Designing a minibinder for an Aeromonas integrase arm-type DNA-binding domain-containing protein

The target was an integrase arm-type DNA-binding domain-containing protein from Aeromonas, possibly a single domain of it.

Target sequence: MAKDLLSDSKIKAAKPKEKDYTLSDGEGLQLRVSVQGSKLWVFKYYRPADKTRTNMSFGSYPEVPLAKARELRQGARSLLAQGIDPKAHRDEQAQAAADQQAANSATFVVVN

Starting binder sequence: SEARRLKDLAVEAMRRSGDPARARGRFWDEVERLGRLGLIDANAVFDALLEEEDREEREREERERRAA

The predicted pose of the binder on its target:
């Protein structure tokens, strides 16, 4: 219900403070603003297996724009609805790509 | 793993610094730069750093519970 709370204007206006802080877009998506002024997308969620609270990074603003961060939130929430840990899912995909790379020696392959 | 090694370097840099928050920020900036160049998996490094922060917070909370 309370989602899509940020705007590009709010993000651009966010200034560094004495300590890192976060701005919420809702449904687990936050923008972490560092004391140096870097802005990192963080998705907060509970692991399906044991309900442990955890995070995963979606990358930095503006390289990952607001619209893309929201797409990534939706994808992660879809996996959670299926009982799949989105961070573990991403790690498995990265491991599969690394295994394929090793097998191909000269060819880089992206695995879905 | 490379992400764990880089996380360990960041933690060490913060411990040695007189300004840990600024040291962390410089490390975040470098991870972003290297990730954009395709030299590292920036998300894996950030995930490891976030996990370390969560672990430190849980340890601090546990110490406070025992002291109470």
């Amino acid at each position: 219900m309370a989602k899509d709370l940020l705007s590009d204007s709010k993000i651009k206006a966010a200034k560094p403070k004495e300590k890192d802080y976060t701005l919420s877009d809702g449904e687990g998506l936050q923008l972490r603003v560092s004391v140096q002024g870097s802005k990192l997308w963080v998705f907060k969620y509970y692991r399906p297996a044991d309900k442990t609270r955890t995070n995963m990074s979606f990358g930095s603003y503006p390289e990952v724009p607001l619209a893309k961060a929201r797409e990534l939130r939706q994808g992660a929430r879809s996996l959670l609805a299926q009982g799949i840990d989105p961070k573990a899912h991403r790690d498995e995909q990265a491991q599969a790509a690394a295994d394929q790379q090793a097998a191909n020696s000269a060819t880089f392959v992206v695995v879905n | 793993s490379e992400a764990r090694r880089l996380k360990d370097l960041a933690v060490e840099a913060m411990r040695r610094s007189g300004d840990p928050a600024r040291a962390r920020g410089r490390f975040w900036d470098e991870v972003e730069r290297l990730g954009r160049l395709g030299l590292i998996d920036a998300n894996a490094v950030f995930d490891a750093l976030l996990e370390e922060e969560d672990r430190e917070e849980r340890e601090r909370e546990e110490r406070e519970r025992r002291a109470a």

All structures and binding outcomes below are computed predictions, and none was measured.

Round 1. G25A, in the binder's second helix, was predicted to boost binding. Glycine had only grazed target Q36, whereas alanine rested against it, although the backbone of binder R22 lost its hydrogen bond to Q36. The added methyl group probably filled a small gap, and alanine also favors a helix more than glycine does. This design became the baseline.

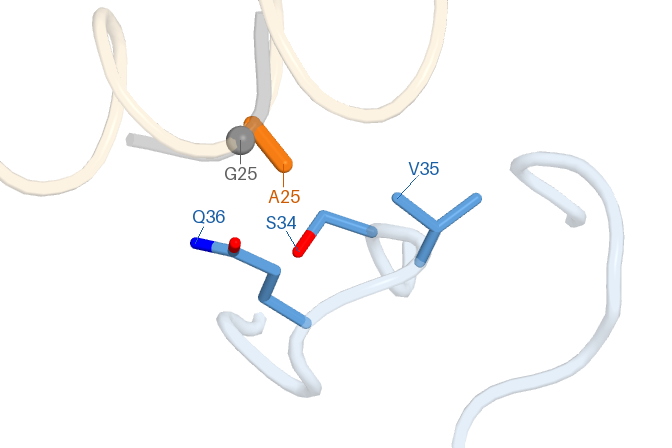
G25A is shown beside target S34, V35 and Q36, with the old side chain in gray, the new one in orange and target residues in blue. Each close-up shows one of several predicted models, with close polar atoms joined by dashes; the text goes by what most predictions agree on, which may be fewer bonds.

Round 2. R26F had a strongly negative predicted effect. The arginine, in the second helix, had made only marginal contact with target Q36, yet with phenylalanine the binder could not be placed reliably on the target. So light a contact does not explain so large a loss. The baseline was kept.

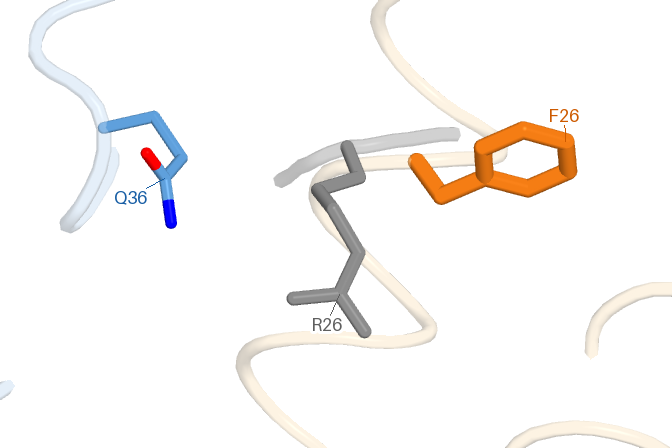
R26F is shown with target Q36.

Round 3. R22S was predicted to diminish binding sharply. This second-helix arginine had brushed target V35 and Q36, and the serine variant gave no dependable model of the complex. Serine is short and a poor helix former, so it may have unsettled this stretch, but the contacts alone gave little explanation. R22 stayed.

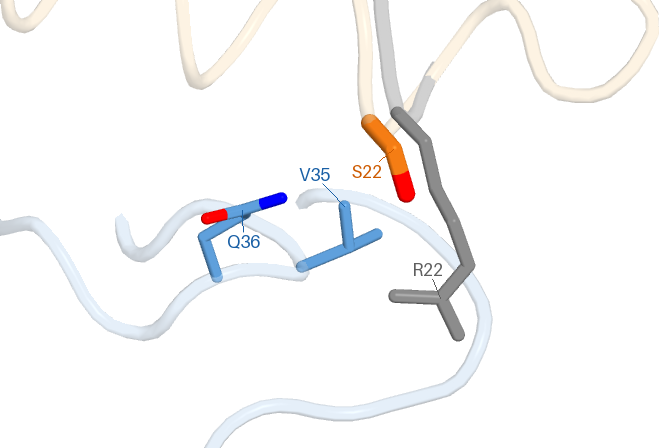
R22S is shown next to target V35 and Q36.

Round 4. For A25S+L50E, the predicted effect was heavily negative. Binder A25 had rested against target Q36, and L50, in the third helix, against target V42 and N55. No trustworthy arrangement emerged for the double mutant. Placing a charge where leucine had covered a partly nonpolar strand surface could be costly, but the serine may also have contributed. Neither mutation was retained.

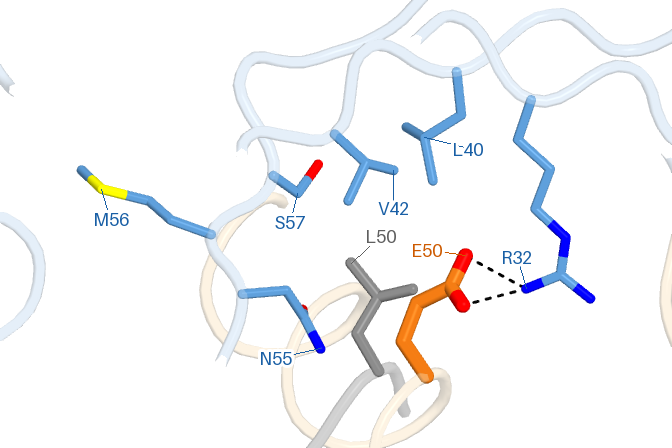
L50E is shown among target R32, L40, V42, N55, M56 and S57.

Round 5. E32Y+D47Q was also predicted to diminish binding greatly. Binder E32 had lain against target S60 and hydrogen-bonded to it. Binder D47 had touched target M56 and K87, hydrogen-bonded to the backbone of S57 and formed a salt bridge with R90, while sitting near the like-charged D91. The mutant's position on the target was uncertain. Either larger side chain might have fitted poorly, and the baseline stood.

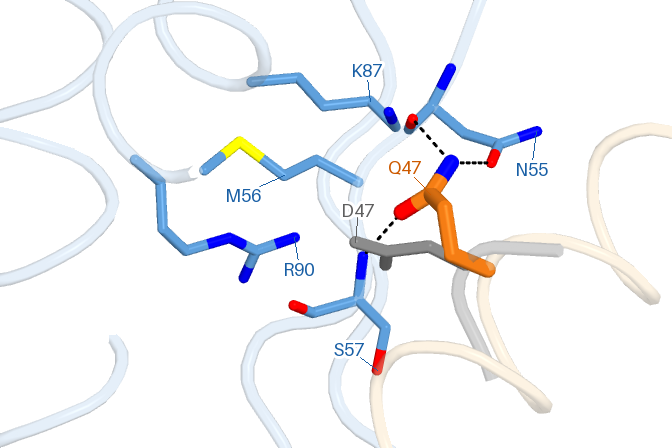
D47Q is shown with target N55, M56, S57, K87 and R90.

Round 6. The predicted effect of R24K was negative. The second-helix arginine had formed a salt bridge with target D20 despite lying near the positive target R32. Lysine lost the bridge but kept the unfavorable neighbor. Charge alone was evidently not enough, perhaps because arginine's longer, broader tip reached D20 more easily. R24 was kept.

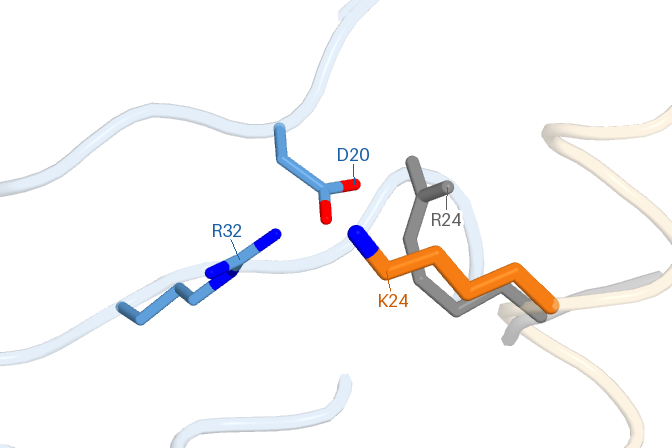
R24K is shown with target D20 and R32.

Round 7. E2M+E53Q was predicted to diminish binding. Position 2, in the first helix, had no lasting target contact with either side chain. In the third helix, E53 had formed a salt bridge with target R32, whereas glutamine merely skimmed target D20 and R32. Elsewhere, binder E51 gained a salt bridge with target R47, and binder R58 approached the like-charged target R53. The lost bridge was the likelier cause, though the pair did not isolate it. Both mutations were dropped.

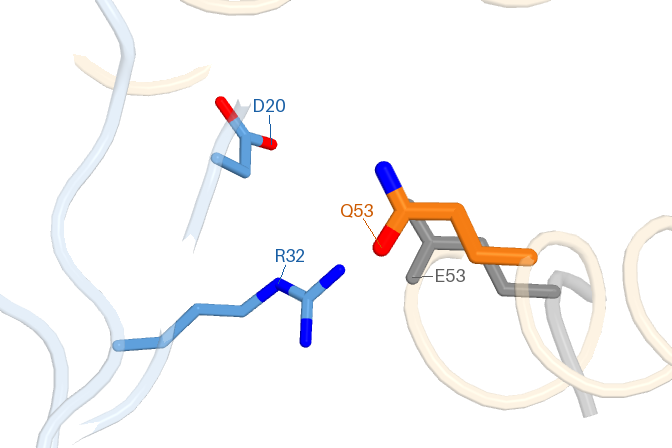
E53Q is shown near target D20 and R32.

Round 8. E32I had a positive predicted effect. Isoleucine, in the second helix, gave up glutamate's hydrogen bond to target S60 but still lay against that residue, and binder W28 gained contact with target S34 and S38. Close packing therefore seemed more useful here than the hydrogen bond, even beside a polar serine. Removing a negative charge near target E63 may also have helped. E32I joined the baseline.

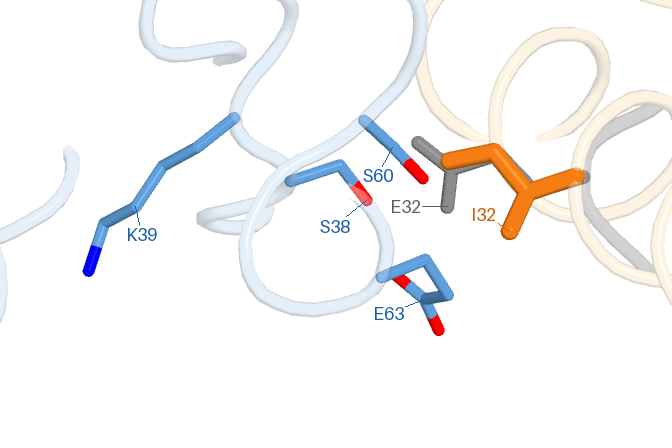
E32I is shown with target S38, K39, S60 and E63.

Round 9. N43E was predicted to diminish binding severely. The third-helix asparagine had hydrogen-bonded to target S57 and the backbone of G59, and had touched S57 and R90. Glutamate exchanged these contacts for a salt bridge with R90. An amide can both donate and accept hydrogen bonds, while a carboxylate only accepts, which probably made asparagine the better partner for this strand. The baseline kept N43.

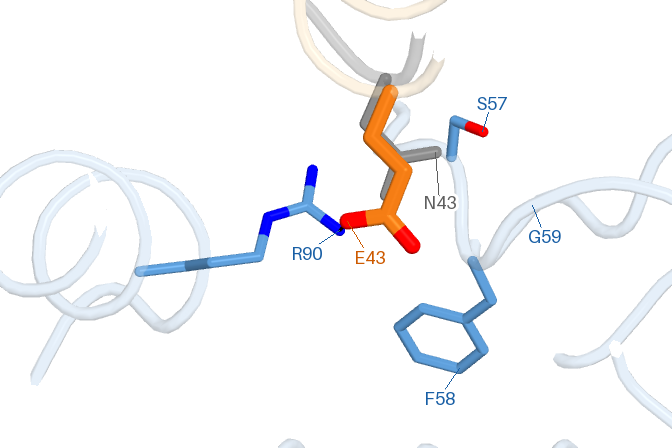
N43E is shown beside target S57, F58, G59 and R90.

Round 10. The predicted effect of W28Q+D47N was positive. Binder W28 had covered target R32, S34, S38 and L40, whereas glutamine made a hydrogen bond to S38. At binder position 47, asparagine kept the bond to the target's S57 backbone and replaced the R90 salt bridge with a hydrogen bond. It now nestled against S57 and R90 instead of M56 and K87. Binder N43 also reached the S57 backbone and F46 met target G59 and S60, while binder L50 left target V42. Neutral amides appeared to suit this polar surface, but neither mutation could be credited alone. Both entered the baseline.

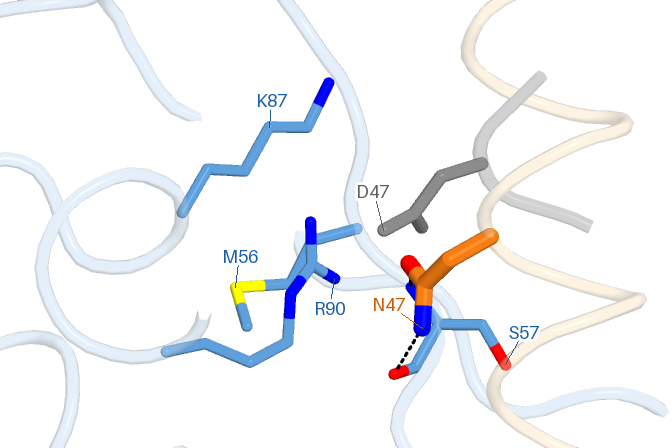
D47N is shown with target M56, S57, K87 and R90.

Round 11. I32V had a large negative predicted effect. Isoleucine had sat firmly against target S60, but valine, one carbon shorter, scarcely reached S60 and E63. Binder D29 also lost a hydrogen bond to target Q36. Since the longer glutamate had touched S60 too, reach seemed to matter here, and hydrophobicity alone was insufficient. I32 remained.

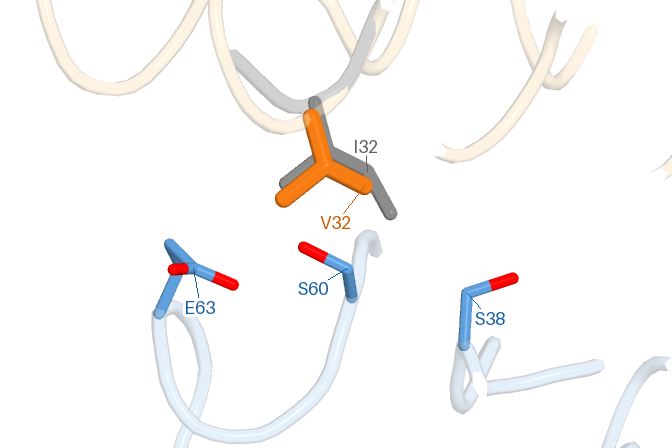
I32V is shown near target S38, S60 and E63.

Round 12. R26Q was predicted to diminish binding substantially. Glutamine lost arginine's faint contact with target Q36, and the surrounding interface shifted. Binder A25 and D29 lost their contacts with Q36, while binder Q28 formed new hydrogen bonds to the target's R32 and S38 backbone, and D29 to target S34. With both an aromatic and a polar replacement faring badly, R26 may have helped position the second helix indirectly. It stayed in the baseline.

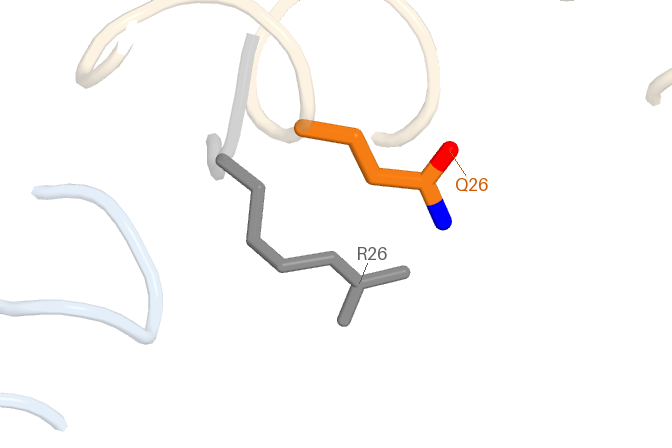
R26Q is shown with the old binder laid onto the new pose, and no target residue is close enough to be drawn.

Round 13. For E53H, the predicted effect was strongly negative. The salt bridge to target R32 disappeared, and histidine found no steady partner. Neighboring binder D54 lost a hydrogen bond to target T54 and a salt bridge with K87, though it gained a bond to N55. Together with round 7, this suggested that an acid was useful opposite target R32. The mutation was discarded.

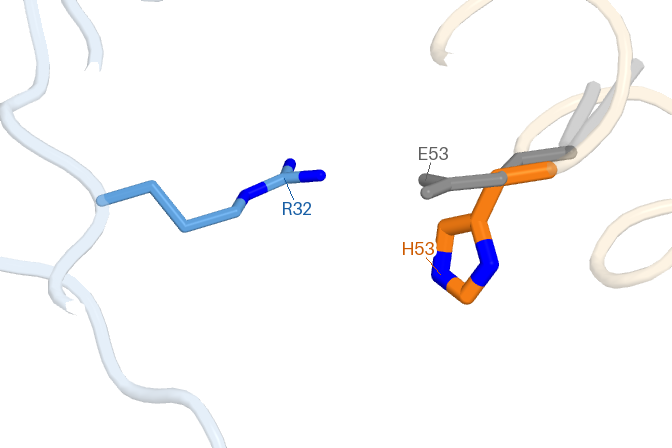
E53H is shown with target R32.

Round 14. R36F was predicted to diminish binding by a wide margin. The second-helix arginine had lain along target E63 and formed a salt bridge with it, while phenylalanine made no persistent contact. Binder F46 also drew away from target G59 and S60. An uncharged ring presumably had little to offer this acidic loop, and R36 was retained.

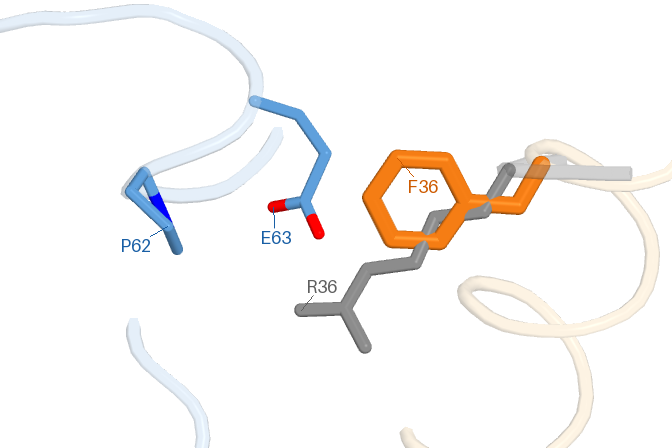
R36F is shown beside target P62 and E63.

Round 15. E52H was predicted to boost binding. Neither side chain at this third-helix position touched the target consistently. Nearby, binder D54 settled against target N55 and hydrogen-bonded to its side chain and backbone, while binder N47 lost target R90 and F46 lost target S60. The benefit was probably indirect, perhaps a small adjustment of the helix, and the contacts did not establish its cause. E52H was added to the baseline.

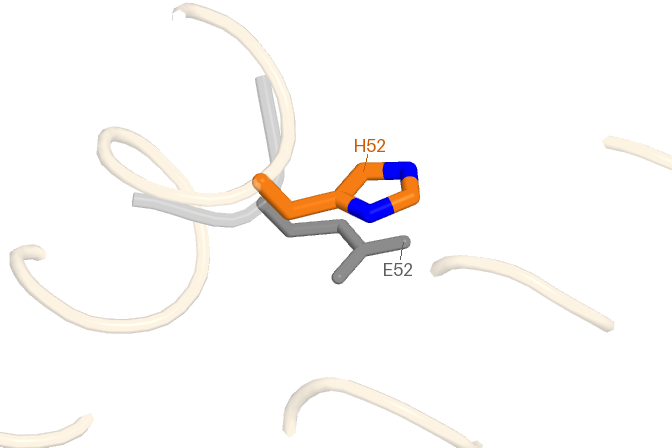
E52H is shown with no target residue close enough to be drawn.

Round 16. The predicted effect of R58L was essentially neutral. Arginine and leucine both leaned against target T52 from the third helix, suggesting that this contact needed no charge. Binder D54 gained a hydrogen bond to target T54 but sat less closely against N55, and binder E51 lost its salt bridge with target K87. The baseline was unchanged.

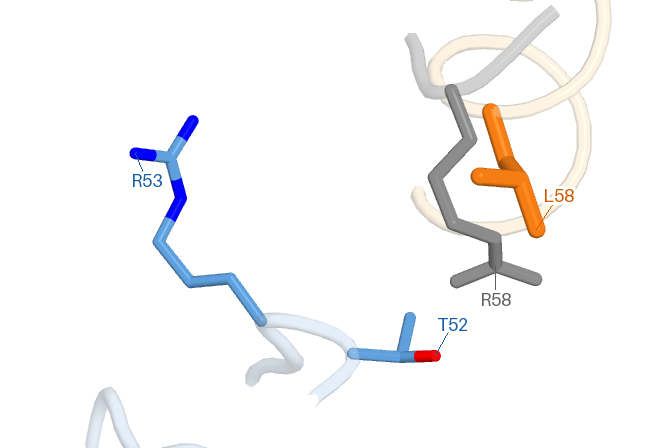
R58L is shown with target T52 and R53.

The best design came from round 15 and carried G25A+W28Q+E32I+D47N+E52H. It was predicted to bind far better than the starting design, with a confidently modelled interface.

Final binder sequence: SEARRLKDLAVEAMRRSGDPARARARFQDEVIRLGRLGLIDANAVFNALLEHEDREEREREERERRAA

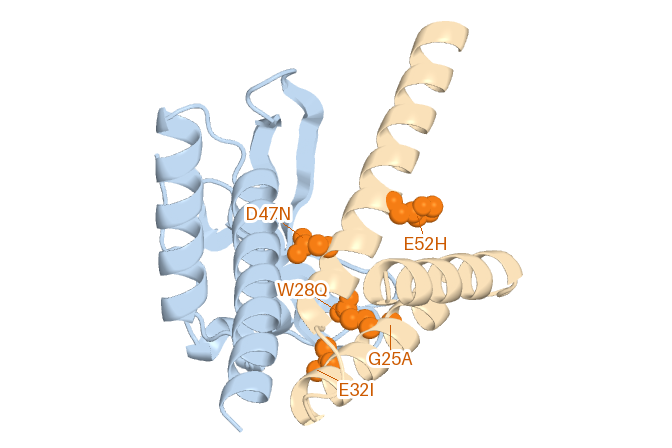
The whole final complex is shown with the target in pale blue, the binder in pale orange and the side chains that differ from the start as orange spheres.

For this target, the predictions favored two helices laid against its strands and adjoining loops. On the binder's second helix, they favored a small alanine at position 25 against target Q36, isoleucine at 32 to reach target S60, and arginine at 36 to pair with target E63. Binder Q28 and D29 supplied hydrogen bonds to target S38, and D29 also to Q36.

On the third helix, the predictions favored asparagine at 43 for hydrogen bonds to target S57 and G59. Asparagine at 47 bonded to the same strand, though it was tested only together with W28Q. Nonpolar binder F46 covered target L40, and L50 covered target N55 to S57. Acidic binder residues completed this face, with D54 at target N55, E51 at K87 and E61 at R53. Histidine was preferred to glutamate at 52 for unclear reasons, and position 58 accepted arginine or leucine.

The predictions argued against shortening I32, making N43 acidic or making R36 aromatic, and more tentatively against charging L50. They also favored keeping binder R22, R24, R26 and E53, even though the R24 and E53 salt bridges were absent from the final model and R26 was never more than a marginal contact.